Q: The target is COQ7, a ubiquinone biosynthesis protein from Alphaproteobacteria. Its sequence, possibly a single domain, is: MNASNIVLPKELIPYFRSNHAGETGAVYIYKAIIKFSKNKDILKFSQSHLSTETKHLNLLENIIPRKDFSKLISLWKFFGFVTGFIPSILGVNFIYATIYYVETFVEKHYQEQLNMLDNSKQSKRLKKIIEDLMKDEIDHKDDAKEKIKKFTILNKVWGQLITHGSNLAVNVSKRV

The starting design is a 76-residue minibinder: MKMSIPEIMFIVYMILTFLFLKLAAILNDDDDDDDDDDDDDDDDDDDEEEVQKLVQAMFSVFEIADRLVEERLESN

This is the structural model for those sequences.
Amino acid sequence: MNASNIVLPKELIPYFRSNHAGETGAVYIYKAIIKFSKNKDILKFSQSHLSTETKHLNLLENIIPRKDFSKLISLWKFFGFVTGFIPSILGVNFIYATIYYVETFVEKHYQEQLNMLDNSKQSKRLKKIIEDLMKDEIDHKDDAKEKIKKFTILNKVWGQLITHGSNLAVNVSKRV
Amino acid sequence: MKMSIPEIMFIVYMILTFLFLKLAAILNDDDDDDDDDDDDDDDDDDDEEEVQKLVQAMFSVFEIADRLVEERLESN
């Protein structure tokens, strides 16, 4: 991702703030999974994904001035950590389902931003950055999906909680 | 006095976690069904009602949270 020279337009600051909050949460999801899971396949999966999410987080921190970061970063870390902890005690299938639902939301959130940026000349570089971020998240989604053995009712309810909770977090982080 | 946005979100998260874990306990017990000889009346109907109530409660908590958070964001 090649974007460290980008000046972020004022109208895009709320969206990039929410992207940064989301990547912070994602990093802490994986940290919790790595801390509490003993399964070798889960650890390999999670360490690989965490490396990518850390690169995403660093990229966003180079684009967004520190004054424009969410004031609630500690909260996003905490929510991410708990969101990774709960599936770690419920089992391997639940961990993969968690990542699938999280990345499904993230893909949709990036796609909405791409749809907003289609017409702006100065947005072309930002559009490419978001496309590259979204591609990695789709890869993570697909990696998780192929490892899910069964979509239980409990997994689907959990997915609804993830979707609604993430939507609320995006709404908050856009403004705070 | 009104709660801050972080306080609202923390409380909402704790309530949703409690409701979800309660749901998980109900669905885990039902998944182990193996011809119980207790009785054969409408136990499945009671569990279905409880599941439906828990799911509705979770959505209601989100609806309330969305409203409270939006009120705080607009007053700032």

What is the site like?

A: It is mostly helical and hydrophobic, spanning target residues L72 to F94 and L154 to V176, with a few polar side chains such as H164 and R175. Two binder helices lie against it. All structures and outcomes here are computed, reflecting predicted interface quality without support from experiment.

Q: Trial 1 is F62M, in binder helix 2, where the phenylalanine touches target L161, H164 and G165. What happens?

A: The predicted effect is positive, and the edit enters the working design. Methionine keeps L161 and H164 and adds a backbone hydrogen bond with H164, while binder D66 reaches target H164 and binder L73 reaches target V172. Removing the ring may let the helix settle better.

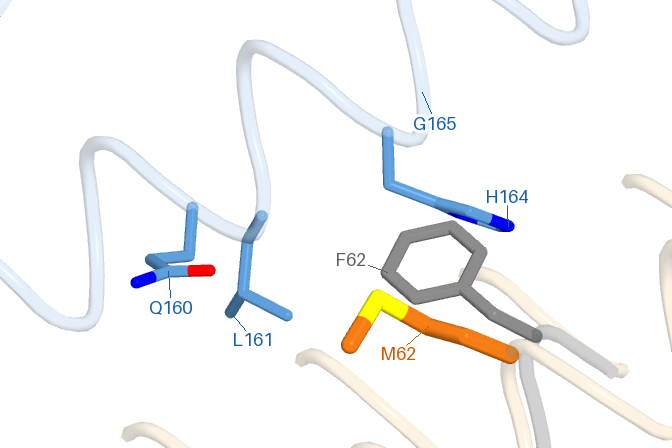
F62M, with the old side chain gray, the new one orange and target Q160, L161, H164 and G165 blue. Throughout, dashed lines are the polar contacts of just the one model drawn; some don't hold up in repeat predictions, and the text doesn't count them.

Q: Trial 2 pairs L16F in helix 1 with E70A in helix 2. L16 rests on target L161, and E70 forms a salt bridge with target R175.

A: This comes out far behind in the prediction. F16 still meets L161, but the salt bridge disappears, binder F20 and M58 lose L161, and binder M62 loses its hydrogen bond. Lost charge pairing or crowding by the ring could be responsible.

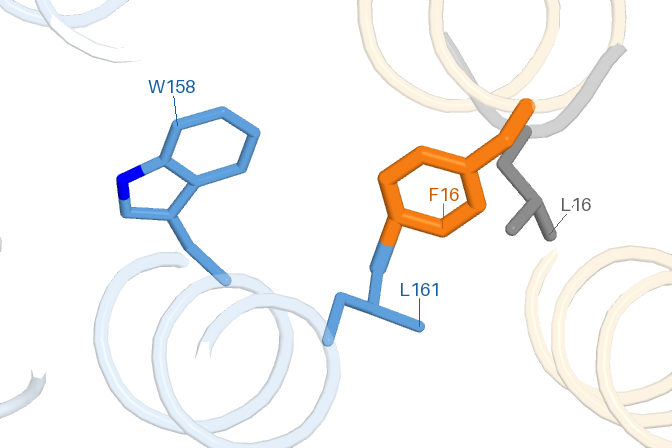
L16F beside target W158 and L161.

Q: What about trial 3, L23A? This helix 1 leucine lies against target L154 and V157.

A: The prediction is about level, so L23 stays. Alanine makes no lasting contact, but binder V55 picks up V157, perhaps compensating.

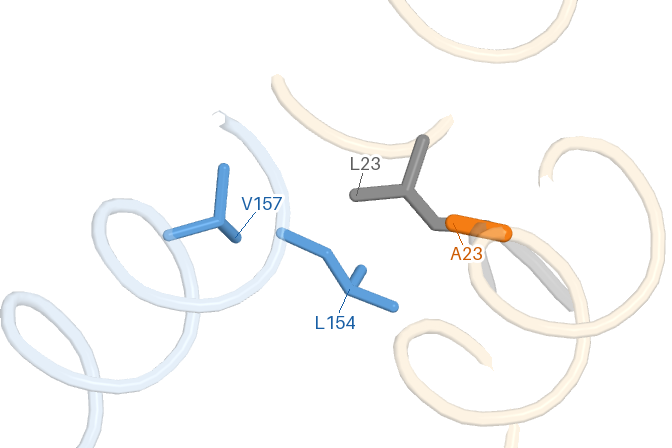
L23A beside target L154 and V157.

Q: Trial 4 is L73I, late in helix 2, where leucine touches target V172 and R175.

A: The predicted effect is negative. Isoleucine keeps only R175. Its branch near the backbone may fit this spot less well.

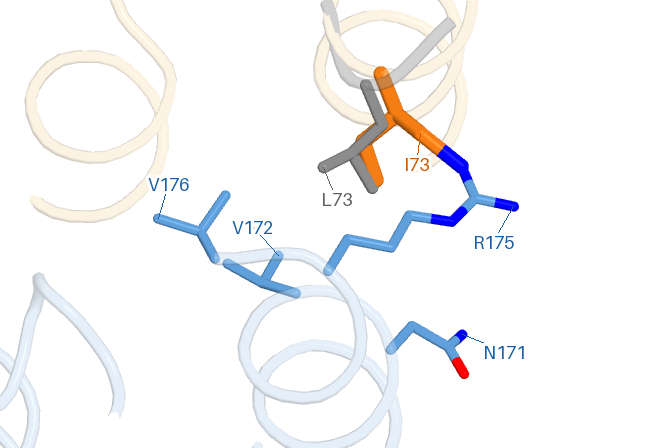
L73I with target N171, V172, R175 and V176.

Q: Trial 5 makes Y13F and I15T in helix 1. Y13 touches target F79 and V82 and hydrogen-bonds to T83, while I15 has no stable contact.

A: The pair comes out ahead in the prediction, and both edits are kept. F13 gives up T83 but sits among target F78, F79 and V82. T15 stays off the interface, and binder D66 slips from target H164. A nonpolar ring plausibly suits the patch around F79, though neither edit is tested alone.

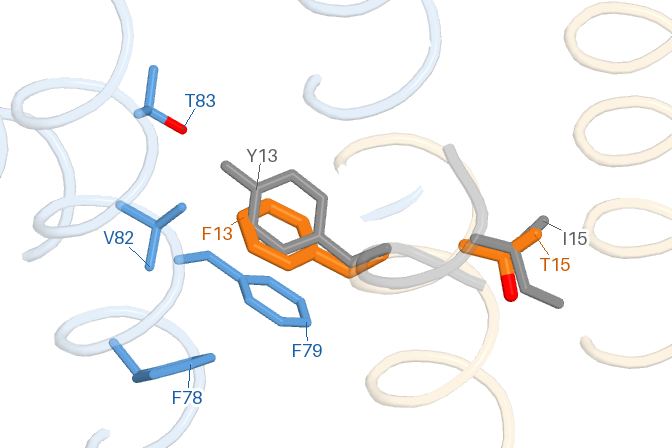
Y13F and I15T with target F78, F79, V82 and T83.

Q: Trial 6 combines E70Y and L73N, replacing the salt bridge to target R175 and the leucine against V172 and R175. How does it fare?

A: The predicted effect is strongly negative. The binder cannot be placed reliably, so there are no new contacts to read. Removing charge pairing and hydrophobic packing together may unseat this end of the helix.

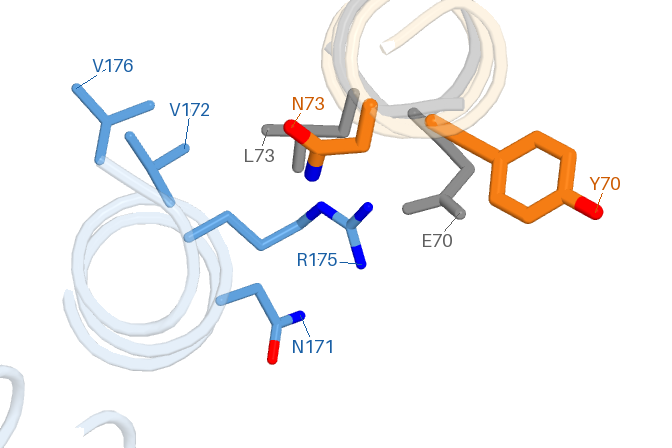
E70Y and L73N with target N171, V172, R175 and V176.

Q: Trial 7 brings M9L and M62L. In helix 1, M9 nestles among target L75, W76, F79, L168 and V172; M62 touches target L161 and H164.

A: It comes out ahead in the prediction, and both leucines join the working design. L9 fills the same pocket, while L62 keeps only H164, without the hydrogen bond. Binder D66 regains H164, and binder L16 leaves L161. Leucine, being less flexible, may cost less to hold in place, but the credit cannot be divided.

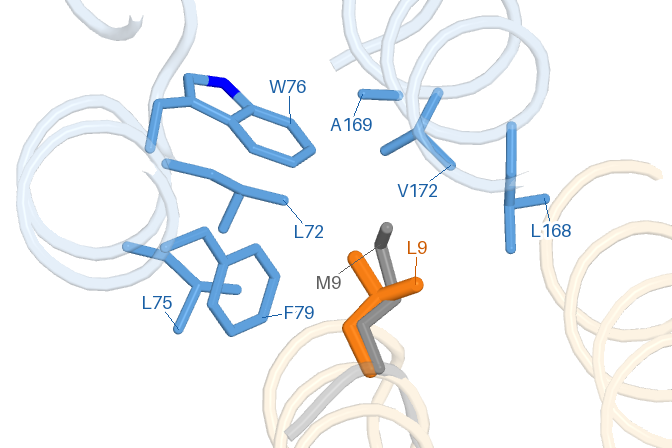
M9L among target L75, W76, F79, L168 and V172.

Q: Trial 8 tries P6V with L73I. P6, early in helix 1, contacts the target loop residue L72, and L73 now touches just target R175.

A: Here the predicted effect is negative. V6 only grazes L72, while I73 contacts both V172 and R175. Looser packing on the loop may contribute, but L73I also trails on its own, and losing V172 cannot explain both results.

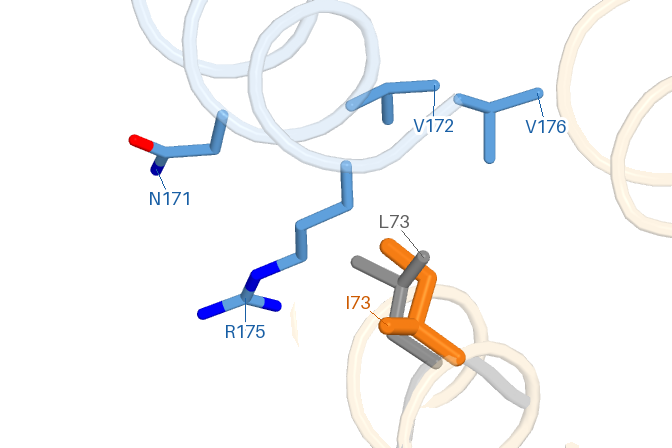
L73I near target V172 and R175.

Q: In trial 9, the edits are L21F and E70D. L21, in helix 1, brushes target I86, and E70 pairs with target R175.

A: The design comes out behind in the prediction. F21 gains packing against target I86 and I89, but the salt bridge is gone and binder M14 loses target F78. Aspartate keeps the charge yet is probably too short, although F21 may share the blame.

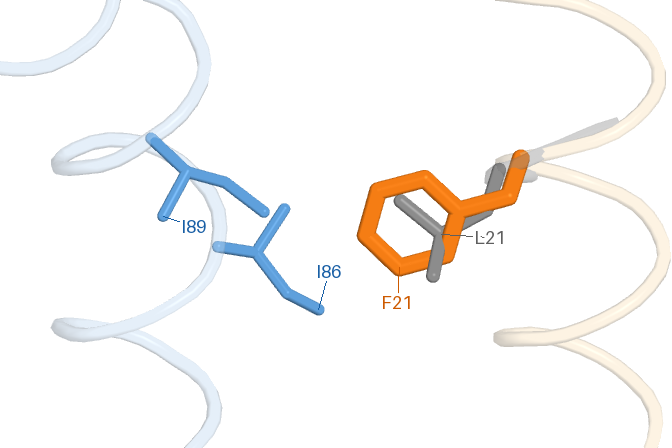
L21F beside target I86 and I89.

Q: What of trial 10, F10Y and L62W? F10, in helix 1, leans on target F78, and L62 on target H164.

A: The predicted effect is negative, and large. Y10 keeps F78, and W62 spreads over target H164, G165 and L168. Binder M58 and F59 lose target V157 and Q160 respectively, and binder D66 loses a hydrogen bond to H164. The bulky tryptophan may push helix 2 away, though the tyrosine could also matter.

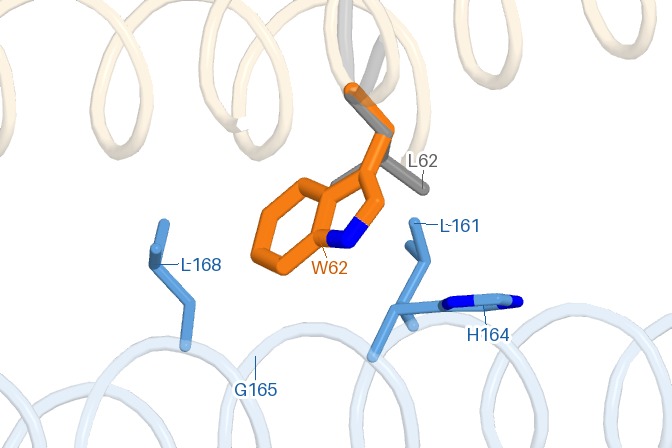
L62W with target L161, H164, G165 and L168.

Q: Trial 11 makes F59L and D66Q in helix 2. F59 touches target Q160, while D66 rests against target H164 and hydrogen-bonds to it.

A: The predicted effect is neutral, and neither edit is kept. L59 loses contact and Q66 merely skims target L168, suggesting that the old contacts contribute little.

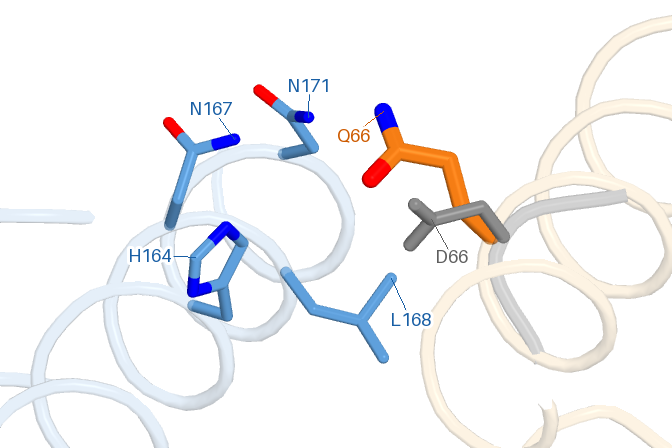
D66Q with target H164, N167, L168 and N171.

Q: Trial 12 couples V51I with D66Q. V51, in helix 2, has no steady partner, and D66 holds target H164.

A: It comes out about even, leaving the working design unchanged. I51 stays clear of the target, and Q66 lightly brushes N167 and L168. The hydrogen bond again looks dispensable.

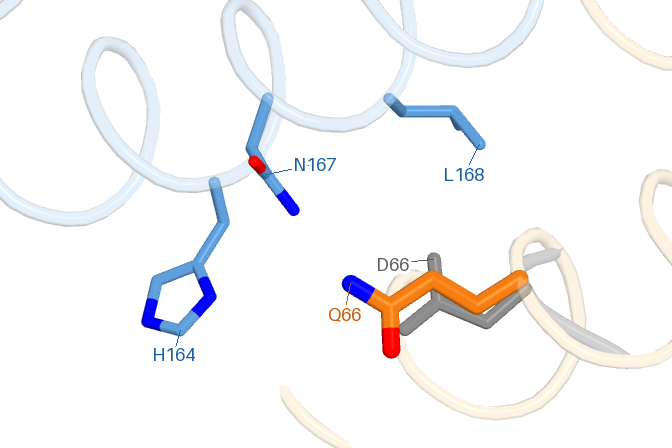
D66Q near target H164, N167 and L168.

Q: Trial 13 is A24V with F59L. A24, in helix 1, sits against target L154, and F59 against target Q160.

A: This pair comes out behind in the prediction. V24 touches target L90 as well as L154, L59 loses contact, and binder F20 loses target I86 and L90. Since F59L is tolerated alongside D66Q, valine crowding F20 is the likelier cause, though it is not isolated.

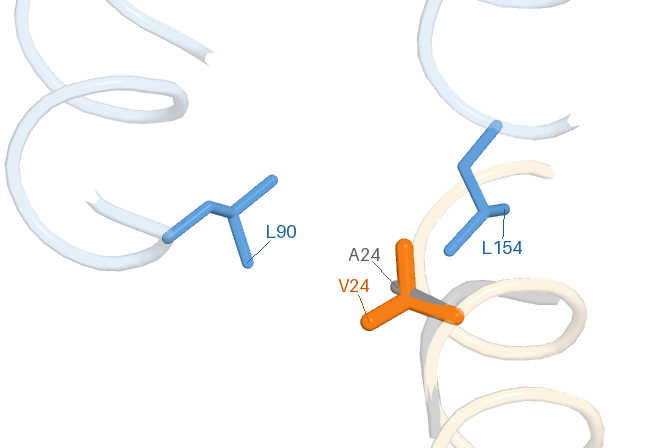
A24V beside target L90 and L154.

Q: Trial 14 is T17L. This helix 1 threonine only just reaches target V82 and I86. What follows?

A: The prediction hardly moves, so T17 remains. Leucine settles on I86 while binder F20 loses it, apparently trading one contact for another.

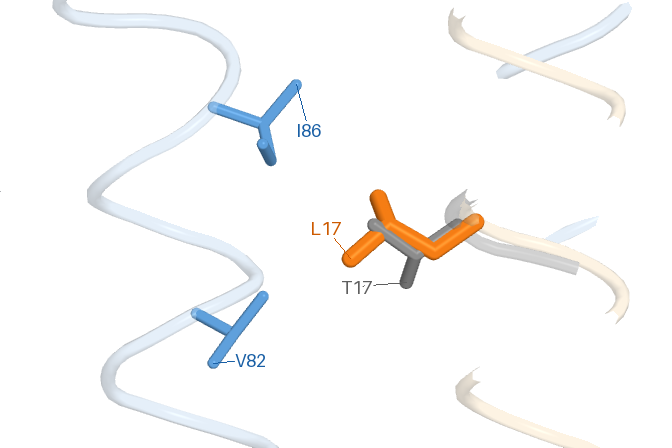
T17L beside target V82 and I86.

Q: Trial 15 makes I5R and M14F in helix 1. I5 grazes target L72, V172 and V176, and M14 lies against target F78.

A: It comes out far behind in the prediction, with no dependable placement of the binder. A charge in nonpolar surroundings or a rigid ring crowding F78 might be responsible, but there are no contacts to decide between them.

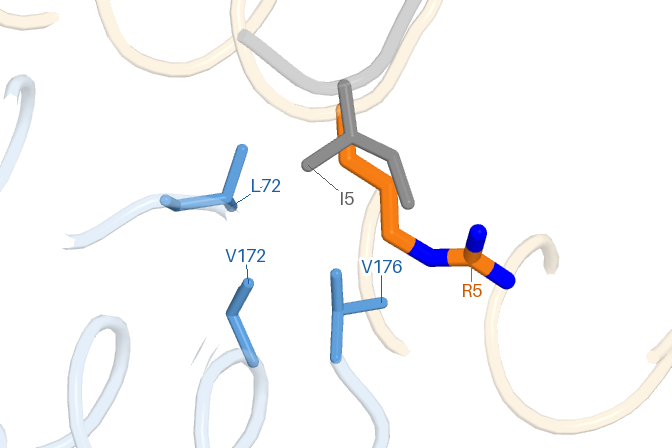
I5R with target L72, V172 and V176.

Q: Which design is best overall?

A: The working design from trial 7, carrying M9L, Y13F, I15T and F62L, the last by way of methionine. It comes out far ahead of the start in the prediction, with a confidently modelled interface. Its sequence is: MKMSIPEILFIVFMTLTFLFLKLAAILNDDDDDDDDDDDDDDDDDDDEEEVQKLVQAMFSVLEIADRLVEERLESN

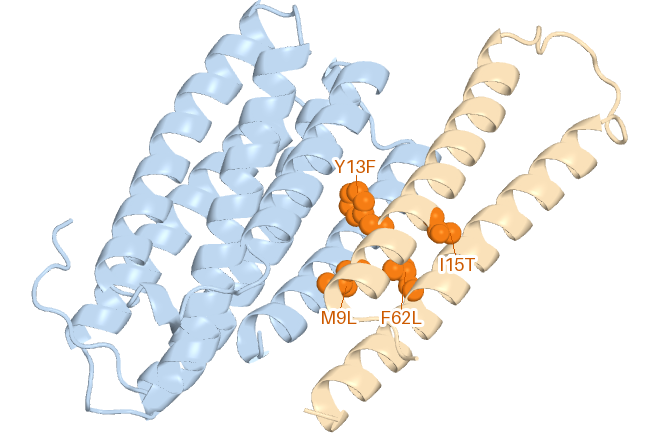
The final complex, with the target pale blue, the binder pale orange and side chains that differ from the start as orange spheres.

Q: What does this target want from a binder?

A: The predictions favor a hydrophobic face on helix 1. That means leucine at 9 in the pocket around target W76, phenylalanine at 13 joining F10 and M14 around target F78, and F20 in the patch around target F94 and W158, with a small alanine nearby at 24. On helix 2, they favor a medium-sized nonaromatic side chain at 62 against target H164, glutamate at 70 to reach target R175, and leucine rather than isoleucine at 73. Binder positions 17, 23, 51, 59 and 66 appear more tolerant.

The predictions disfavor designs that lose the salt bridge, place arginine at 5 or valine at 6, or add bulk at 10, 14, 16, 21, 24 or 62. Those warnings come from paired edits, so each is less certain on its own.